# Recognition of a strand edge and helix in a DUF4333 protein

The surface covered by this 77-residue minibinder comprised an exposed β-strand edge, a neighbouring helix and the loops beside them. It belonged to a DUF4333 domain-containing protein from a marine metagenome.

Target sequence: MTAEARSPLRALAALALLVGAACGSAEPELLDGAALEHSIPVALLPAAPHLVEQVSCPAMAAATLATVSCSVTISGYSMSVAVTGPGPFGGVRVASPATVVWASDVAEQAAARLDADLGVSNRMTCRPEARIARAGQVFDCTVFGPDGRAHRLLATLVGTTGLFRLDAPSG

Starting binder: EIEFYLFQFKLPDPDDKDDYVYLTIFIYIGRDPKGKGKIILWAKITIQNNKDDVDPELIEEARELFEELVDKFRKRF

Here is the predicted structure of the unmutated complex.
Amino acid sequence: MTAEARSPLRALAALALLVGAACGSAEPELLDGAALEHSIPVALLPAAPHLVEQVSCPAMAAATLATVSCSVTISGYSMSVAVTGPGPFGGVRVASPATVVWASDVAEQAAARLDADLGVSNRMTCRPEARIARAGQVFDCTVFGPDGRAHRLLATLVGTTGLFRLDAPSG
Amino acid sequence: EIEFYLFQFKLPDPDDKDDYVYLTIFIYIGRDPKGKGKIILWAKITIQNNKDDVDPELIEEARELFEELVDKFRKRF
């Protein structure tokens, strides 16, 4: 393939870096630690990546088959995500041990549970806006019933999938 | 439990061939709830763009790369 094609071949020549797409594949750039630190928040929280407080990856080019561990912090709690690469197509694989739970999803599910139990419509908001799913992590929720009075409930995560129980606050 | 792949491509800027634009492709992998295999749950592309508009030639090149990668993953499942 050459850089100067005159029609569809020009497009292929302009894609000379992609010449291997049919047989050897174009090679993506190797992701270094800084690129991983930028990309992981977008991958974990696409609607609000700024809620990821910190991603810390080893300062290295991901040119080897080694697995590196990046620390990800959301709402004061950290988990390790495993980054392995390069893969068969030259990208890196990222594996997270837990999902990220949105306060809005917790509030919606909890309000539905209360609506069914109480026979009235409730609105609920929960904080923080997102958490890494882990048993014992808590969303602090406010329930507004039909009279507009605010009541406090806790939604306590019970595993890594986002399941939770509702508790009354202590005291 | 969450698995995804990240790809970054460095493409020549069509307006300045001494400059580059970075393209990041995300491919999210899950299990088919009715099958035994893996599926692409969704995929996303981002372009680092210093301009108000993205050059149409760059969009087309990005689209071709994105579709090629998605197709490669589909064939592996």
């Amino acid at each position: 393939m050459t850089a100067e094609a005159r029609s569809p071949l020009r497009a292929l020549a302009a894609l000379a870096l992609l010449v291997g797409a049919a047989c050897g594949s174009a090679e993506p750039e190797l992701l270094d630690g800084a690129a991983l630190e930028h990309s992981i928040p977008v991958a974990l929280l696409p609607a609000a990546p700024h809620l990821v407080e910190q991603v810390s990856c080893p300062a290295m080019a991901a040119a080897t088959l080694a697995t590196v561990s990046c620390s990800v912090t959301i709402s004061g709690y950290s988990m390790s995500v495993a980054v392995t690469g390069p893969g068969p197509f030259g990208g890196v694989r990222v594996a997270s041990p837990a999902t990220v739970v949105w306060a809005s999803d917790v509030a919606e599910q909890a309000a539905a549970r209360l609506d069914a139990d109480l026979g009235v419509s409730n609105r609920m908001t929960c904080r923080p806006e997102a958490r890494i799913a882990r048993a014992g992590q808590v969303f602090d929720c406010t329930v507004f019933g039909p009279d507009g009075r605010a009541h406090r409930l806790l939604a306590t995560l019970v595993g890594t999938t986002g399941l939770f129980r509702l508790d009354a606050p202590s005291g | 439990e969450i698995e995804f792949y990240l790809f970054q491509f460095k493409l020549p800027d069509p307006d300045d061939k001494d400059d580059y634009v970075y393209l990041t492709i995300f491919i999210y992998i899950g299990r088919d709830p009715k099958g035994k295999g893996k599926i692409i749950l969704w995929a996303k592309i981002t372009i680092q763009n210093n301009k108000d508009d993205v050059d149409p030639e760059l969009i087309e090149e990005a689209r071709e790369l994105f579709e090629e990668l998605v197709d490669k993953f589909r064939k592996r499942f």

All structures and outcomes here were computed, and none was measured. Initially, the binder's first strand made backbone hydrogen bonds to target S96, V94, V92 and E29, its second strand met the target helix, and its own helix lay against target F89.

Each variant was compared with the incumbent, the best design up to that point. Residues belong to the binder unless marked as the target's.

## 1. E1R+F9W+W42Y+R76S

F9, in the first strand, rested on target E27 and P28, and the helix residue R76 on target P88 and F89. E1 and W42 only grazed the target.

With these substitutions made, the binder was predicted to bind worse, and the starting design stayed. The variant could not be placed reliably, so no contact explained the loss.

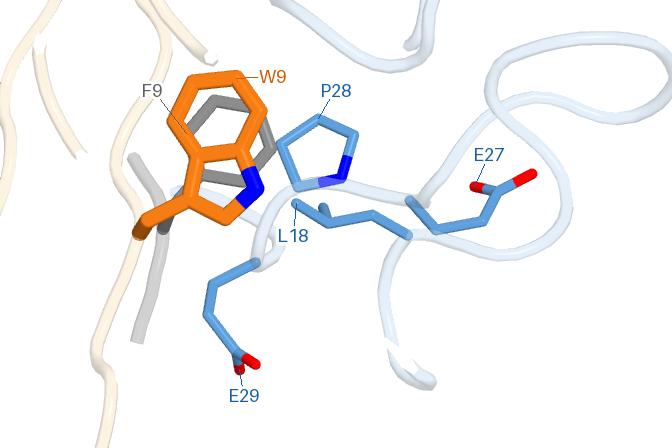
F9W near target L18, E27, P28 and E29, with the variant laid onto the earlier pose (old side chain gray, new orange, target residues blue). Dashes in these pictures mark polar contacts in a single prediction; a bond that most other predictions lack is treated as absent in the text.

## 2. L6I+L41R

L6 lay against target S39, V92 and V94. L41, in the third strand, had no lasting target contact.

The direction of predicted binding was upward, and this variant became the incumbent. I6 kept the backbone bond to target V92 and touched target L31, S39 and V94. The binder shifted, bringing F4, W42 and K44 against the target helix, while Y28 left target A43. The β-branched isoleucine plausibly suited both the strand and its largely nonpolar surroundings, although L41R may have contributed.

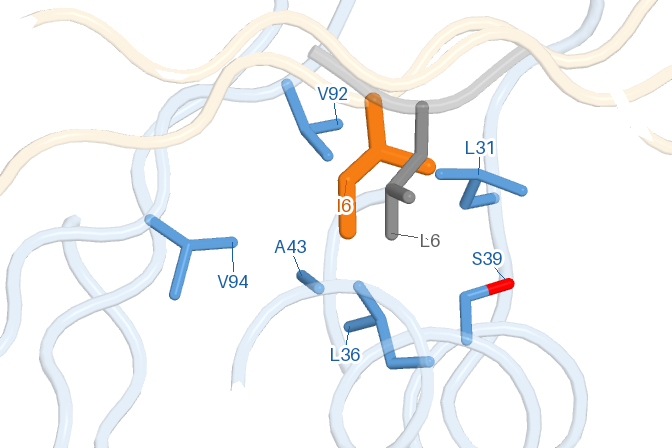
L6I among target L31, L36, S39, A43, V92 and V94.

## 3. I2F+I6T+F26L+K44N

I2 touched target S96 and T99, and I6 sat between the target's strand and helix. F26 covered target S39, V42 and A43, while K44 touched target V42 and hydrogen-bonded to the backbone of target P46.

When these substitutions entered the incumbent, predicted binding was greatly weakened, and they were discarded. No dependable complex emerged, so lost nonpolar packing at positions 6 and 26 was only a possible cause.

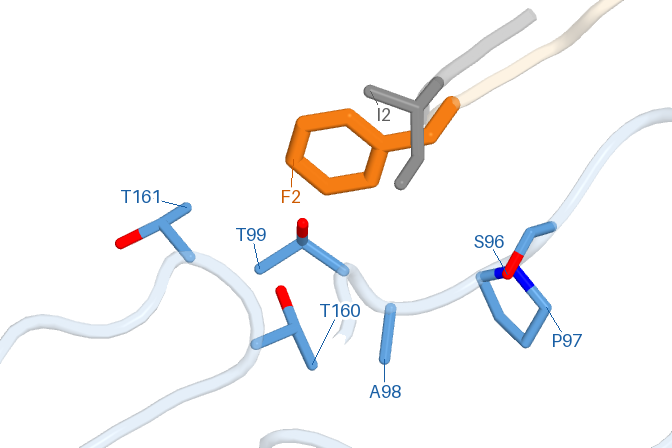
I2F beside target S96, P97, A98 and T99.

## 4. I2Q+I39V+Q48E+K72H

I2 paired with the backbone of target S96, and K72 leaned on target F89. In the third strand, Q48 brushed target H38 and I39 had no regular partner on the target.

With this set in place, the binder was expected to bind better, and it became the incumbent. Q2 preserved the pairing, and H72 met target A11, hydrogen-bonding to its backbone. In a shifted pose, K10 gained a backbone bond to target E27, L11 reached target A26 and F9 met target F89, while Y5 and F7 lost some loop contacts. The longer backbone pairing may have helped, but no single substitution could be credited.

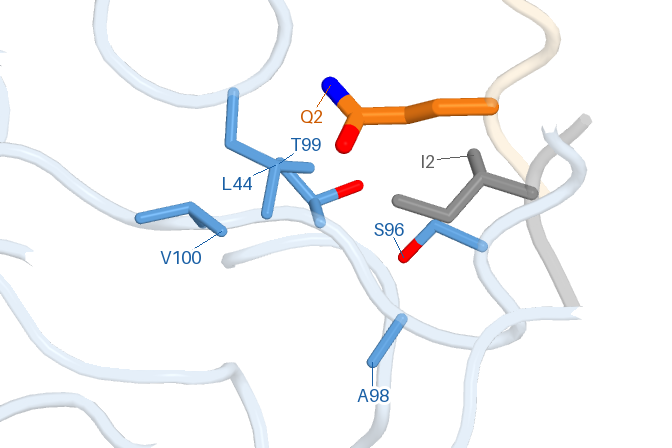
I2Q with target L44, S96, A98, T99 and V100.

## 5. E3M+F4V+F9Y+E61D

E3 formed a salt bridge with target R93. F4 contacted target A43, L44 and V94, F9 contacted target A26, P28 and F89, and E61 skimmed target C23.

Predicted binding moved downward, and the incumbent stood. M3 still touched target R93 but could not pair with its charge, and V4 retained only target A43 as a packing partner. These losses probably outweighed a new hydrogen bond from Y9 to the backbone of target F89.

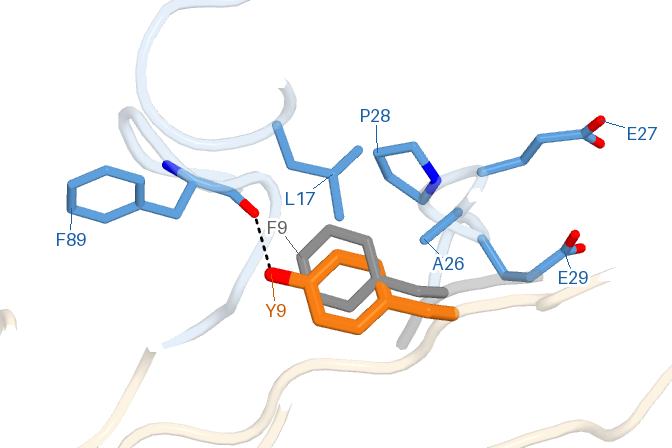
F9Y near target A26, E27, P28 and F89.

## 6. F7Y+E68Y

F7 lay over target G91, and E68, in the binder's helix, scarcely reached target L18.

When the pair was introduced, modelled binding was essentially unchanged, and the incumbent was retained. Y7 kept target G91 and added target F89, which L69 also met and Y68 grazed. The extra hydroxyl at position 7 seemed to be tolerated without clear benefit.

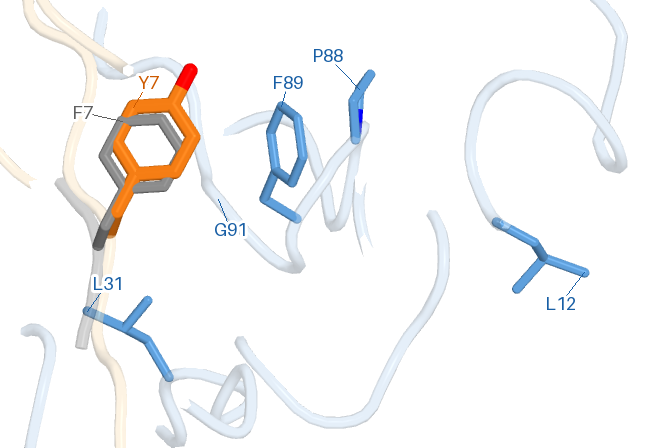
F7Y beside target L31, P88, F89 and G91.

## 7. Y5F+K10W+F26L+R76K

Y5 rested on target R93, and K10 on target E29. F26 spanned target S39, V42 and A43, while R76 was marginal to the interface.

With these changes, the binder was predicted to bind far worse, and none was kept. F5 held its contact, but L26 lost target S39 and K44 left target V42. W10 kept its backbone bond while its packing moved to target E27. Thinner coverage of the helix and removal of a positive charge beside two target glutamates were both plausible causes.

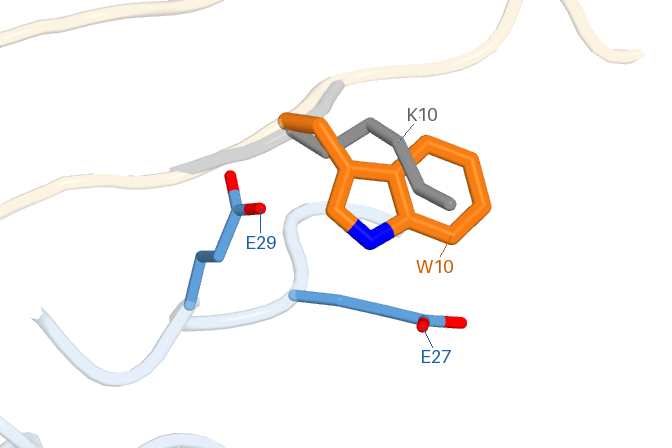
K10W with target E27 and E29.

## 8. E1G+Y5W+T24F+L69K

Y5 lay against target R93, and L69 against target L15. E1 made glancing contacts around target S96, and T24, in the second strand, just reached target S39.

The computed direction of binding was upward, giving a new incumbent. W5 spread across target G91, V92 and R93, F24 covered target H38 and S39, and K69 hydrogen-bonded to the backbone of target F89. As the pose adjusted, I6 reached target I40 and Q2 bonded to the backbone of target V100. The larger aromatic surfaces probably compensated for losses that included K10's backbone bond and F4's packing against target V94.

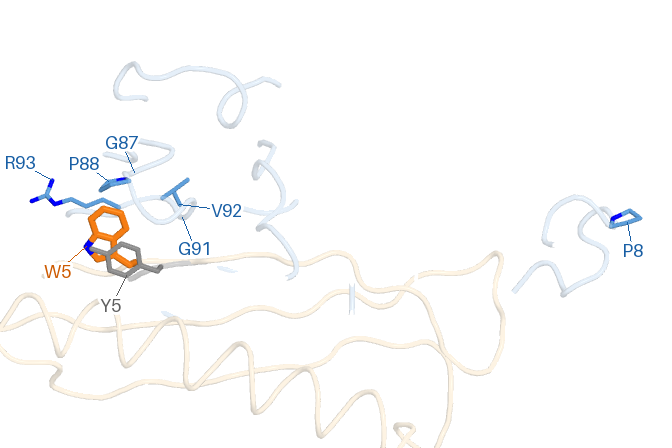
Y5W near target P88, G91, V92 and R93.

## 9. Q8S+F26S

Q8 paired with the backbone of target E29 and lay against target E29 and L31. F26 still covered target S39, V42 and A43.

When both serines were introduced, predicted binding fell sharply, and the incumbent remained. S8 kept the backbone bond but packed only against target L31, while S26 touched only target A43. K69 also lost its hydrogen bond. Removing the ring from the target helix was a likely cost, though it was not tested alone.

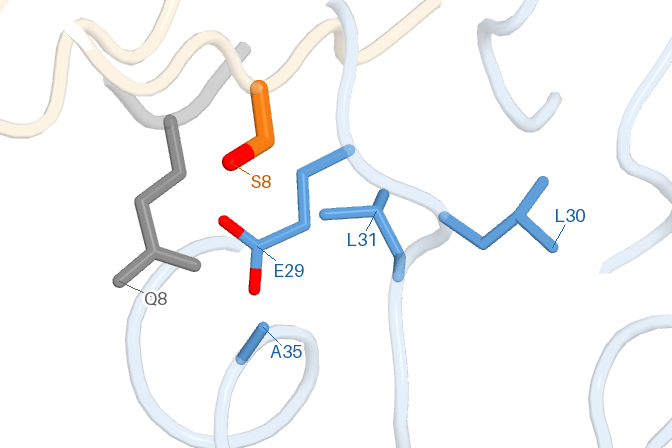
Q8S beside target E29, L30, L31 and A35.

## 10. I6V+K10L+D16F+D19K

I6 nestled among target L31, S39, I40 and V94, and K10 touched target E29. The loop residues D16 and D19 made no persistent target contact.

With these substitutions, the binder was expected to bind worse, and they were dropped. V6 kept its backbone bond but packed only against target L31, and E48 lost a hydrogen bond to target H38. L10 still touched target E29, without a complementary charge. Valine appeared too short for its site, suggesting that β-branching alone was insufficient.

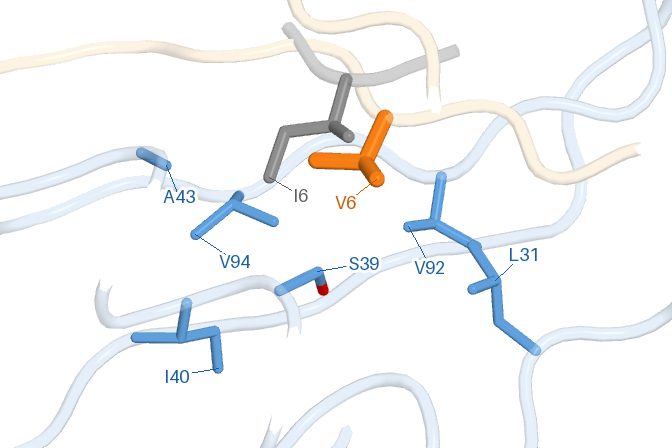
I6V among target L31, S39, I40, A43, V92 and V94.

## 11. Q8Y+K75Q

Q8 contacted target E29 and L31, whereas the helix residue K75 had no consistent target partner.

Predicted binding went downward, leaving the incumbent in place. Y8 preserved the glutamine's contacts and added target A35, but the binder shifted, separating I6 from target I40 and F9 from target A26. The bulkier ring may have gained local contact at the expense of the wider fit.

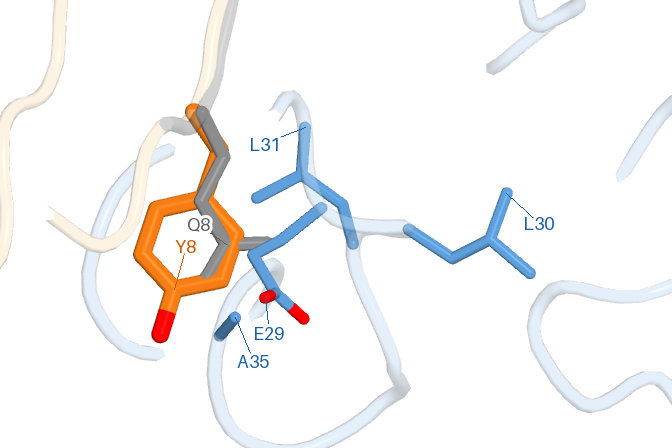
Q8Y near target E29, L30, L31 and A35, with the old binder laid onto the new pose.

## 12. F7W+K44E+N50Q+E68R

F7 lay against target P28, F89, G90 and G91. K44 touched target V42 and bonded to the backbone of target P46. Neither N50 nor E68 regularly met the target.

When this set entered the incumbent, modelled binding was much weakened, and the variant was set aside. W7 stayed on the same loops, bonding to the backbone of target F89, but E44 merely grazed target P46 and I6 lost target I40. A glutamate side chain cannot replace lysine as a donor to a backbone carbonyl, which may explain part of the decline.

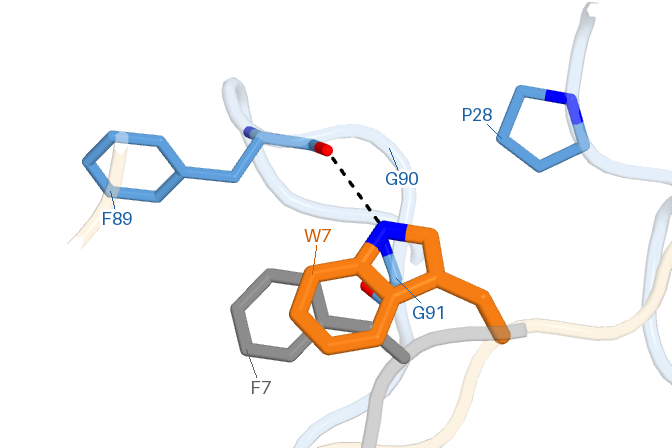
F7W with target P28, F89, G90 and G91.

## 13. I6T+E48Q+N50Y+L65F

I6 occupied its largely nonpolar site, E48 hydrogen-bonded to target H38, and L65 touched target A26. N50 had no stable target contact.

With these replacements, the binder was predicted to bind far worse, and the incumbent held. T6 retained its backbone bond but none of its packing. Q48 and K69 lost their hydrogen bonds, while F65 stayed on target A26. A small, polar threonine probably served position 6 poorly, consistent with variant 3.

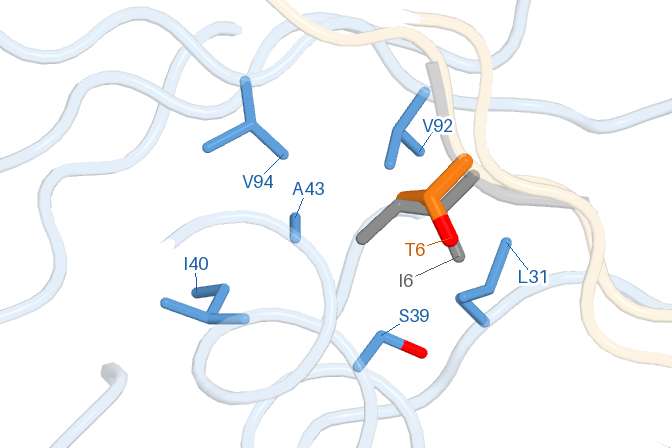
I6T among target L31, S39, I40, A43, V92 and V94.

## 14. E3M+F24S+E68D+R76V

E3 was salt-bridged to target R93, F24 covered target H38 and S39, and R76 touched target F89. E68 lacked a steady target partner.

The direction of computed binding was steeply downward, and nothing was carried forward. M3 lost the salt bridge, S24 only brushed target S39, and V76 disengaged. I6 and Q8 also lost packing. Several parts of the interface weakened together, so their shares in the result could not be separated.

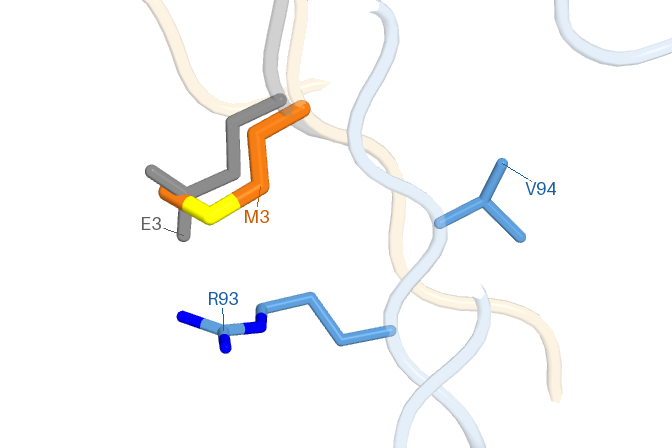
E3M beside target R93 and V94.

## 15. E3D+F4W+K17N+E68R

E3 both lay against target R93 and paired with its charge, while F4 contacted target A43 and L44. K17 and E68 made no sustained target contact.

When these substitutions were introduced, predicted binding was greatly weakened, and the incumbent stayed. D3 kept the salt bridge without the packing. W4 added contacts with target V94 and S96 and a hydrogen bond to the backbone of target A43, while I6 lost target L31. These mixed changes did not readily explain so large a fall.

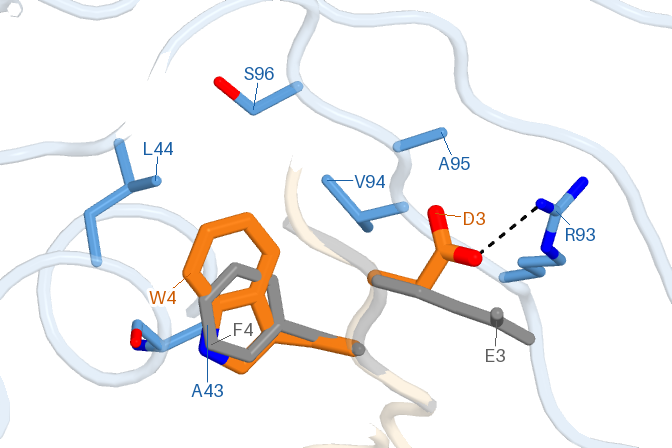
F4W+E3D with target A43, L44, R93, V94, A95 and S96.

## The resulting design and the target's preferences

Variant 8 was the best overall and was predicted to bind far better than the start. It carried L6I+L41R, I2Q+I39V+Q48E+K72H and E1G+Y5W+T24F+L69K.

Final binder: GQEFWIFQFKLPDPDDKDDYVYLFIFIYIGRDPKGKGKVIRWAKITIENNKDDVDPELIEEARELFEEKVDHFRKRF

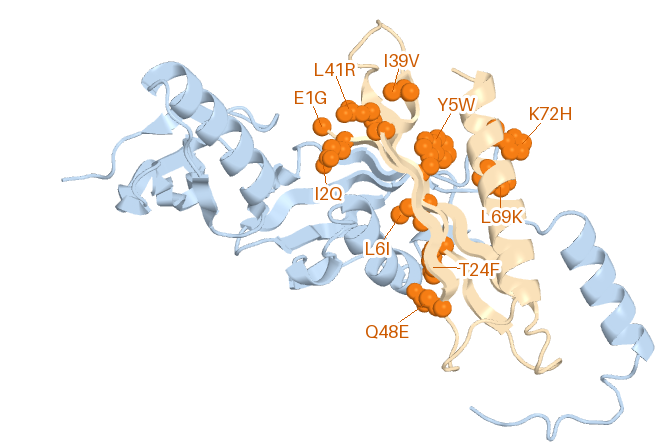
The final complex, with the target pale blue, the binder pale orange and side chains that differ from the start as orange spheres.

Because substitutions always came in groups, the preferences of individual positions remained inferences. The predictions favored a first strand paired through positions 2, 4, 6 and 8 with the backbone of target S96, V94, V92 and E29. Along it, they favored isoleucine at 6 to fill the nonpolar site, phenylalanine at 4 against the target helix, and glutamate at 3 with tryptophan at 5 around target R93. The target loops were best served by phenylalanine or tyrosine at 7, glutamine at 8, phenylalanine at 9 and lysine at 10. On the neighbouring strands, F24 and F26 covered the target helix, flanked by hydrogen bonds from K44 and E48.

The predictions disfavored variants that shrank positions 4, 6, 24 or 26, or that removed or reversed the charge at 3, 10 or 44. Added bulk was no general remedy, since variants with tryptophan at 4 or 7, or tyrosine at 8 or 9, gained local interactions yet fared worse. Overall, they favored intact backbone pairing supported by side chains that fitted the target's strand and helix together.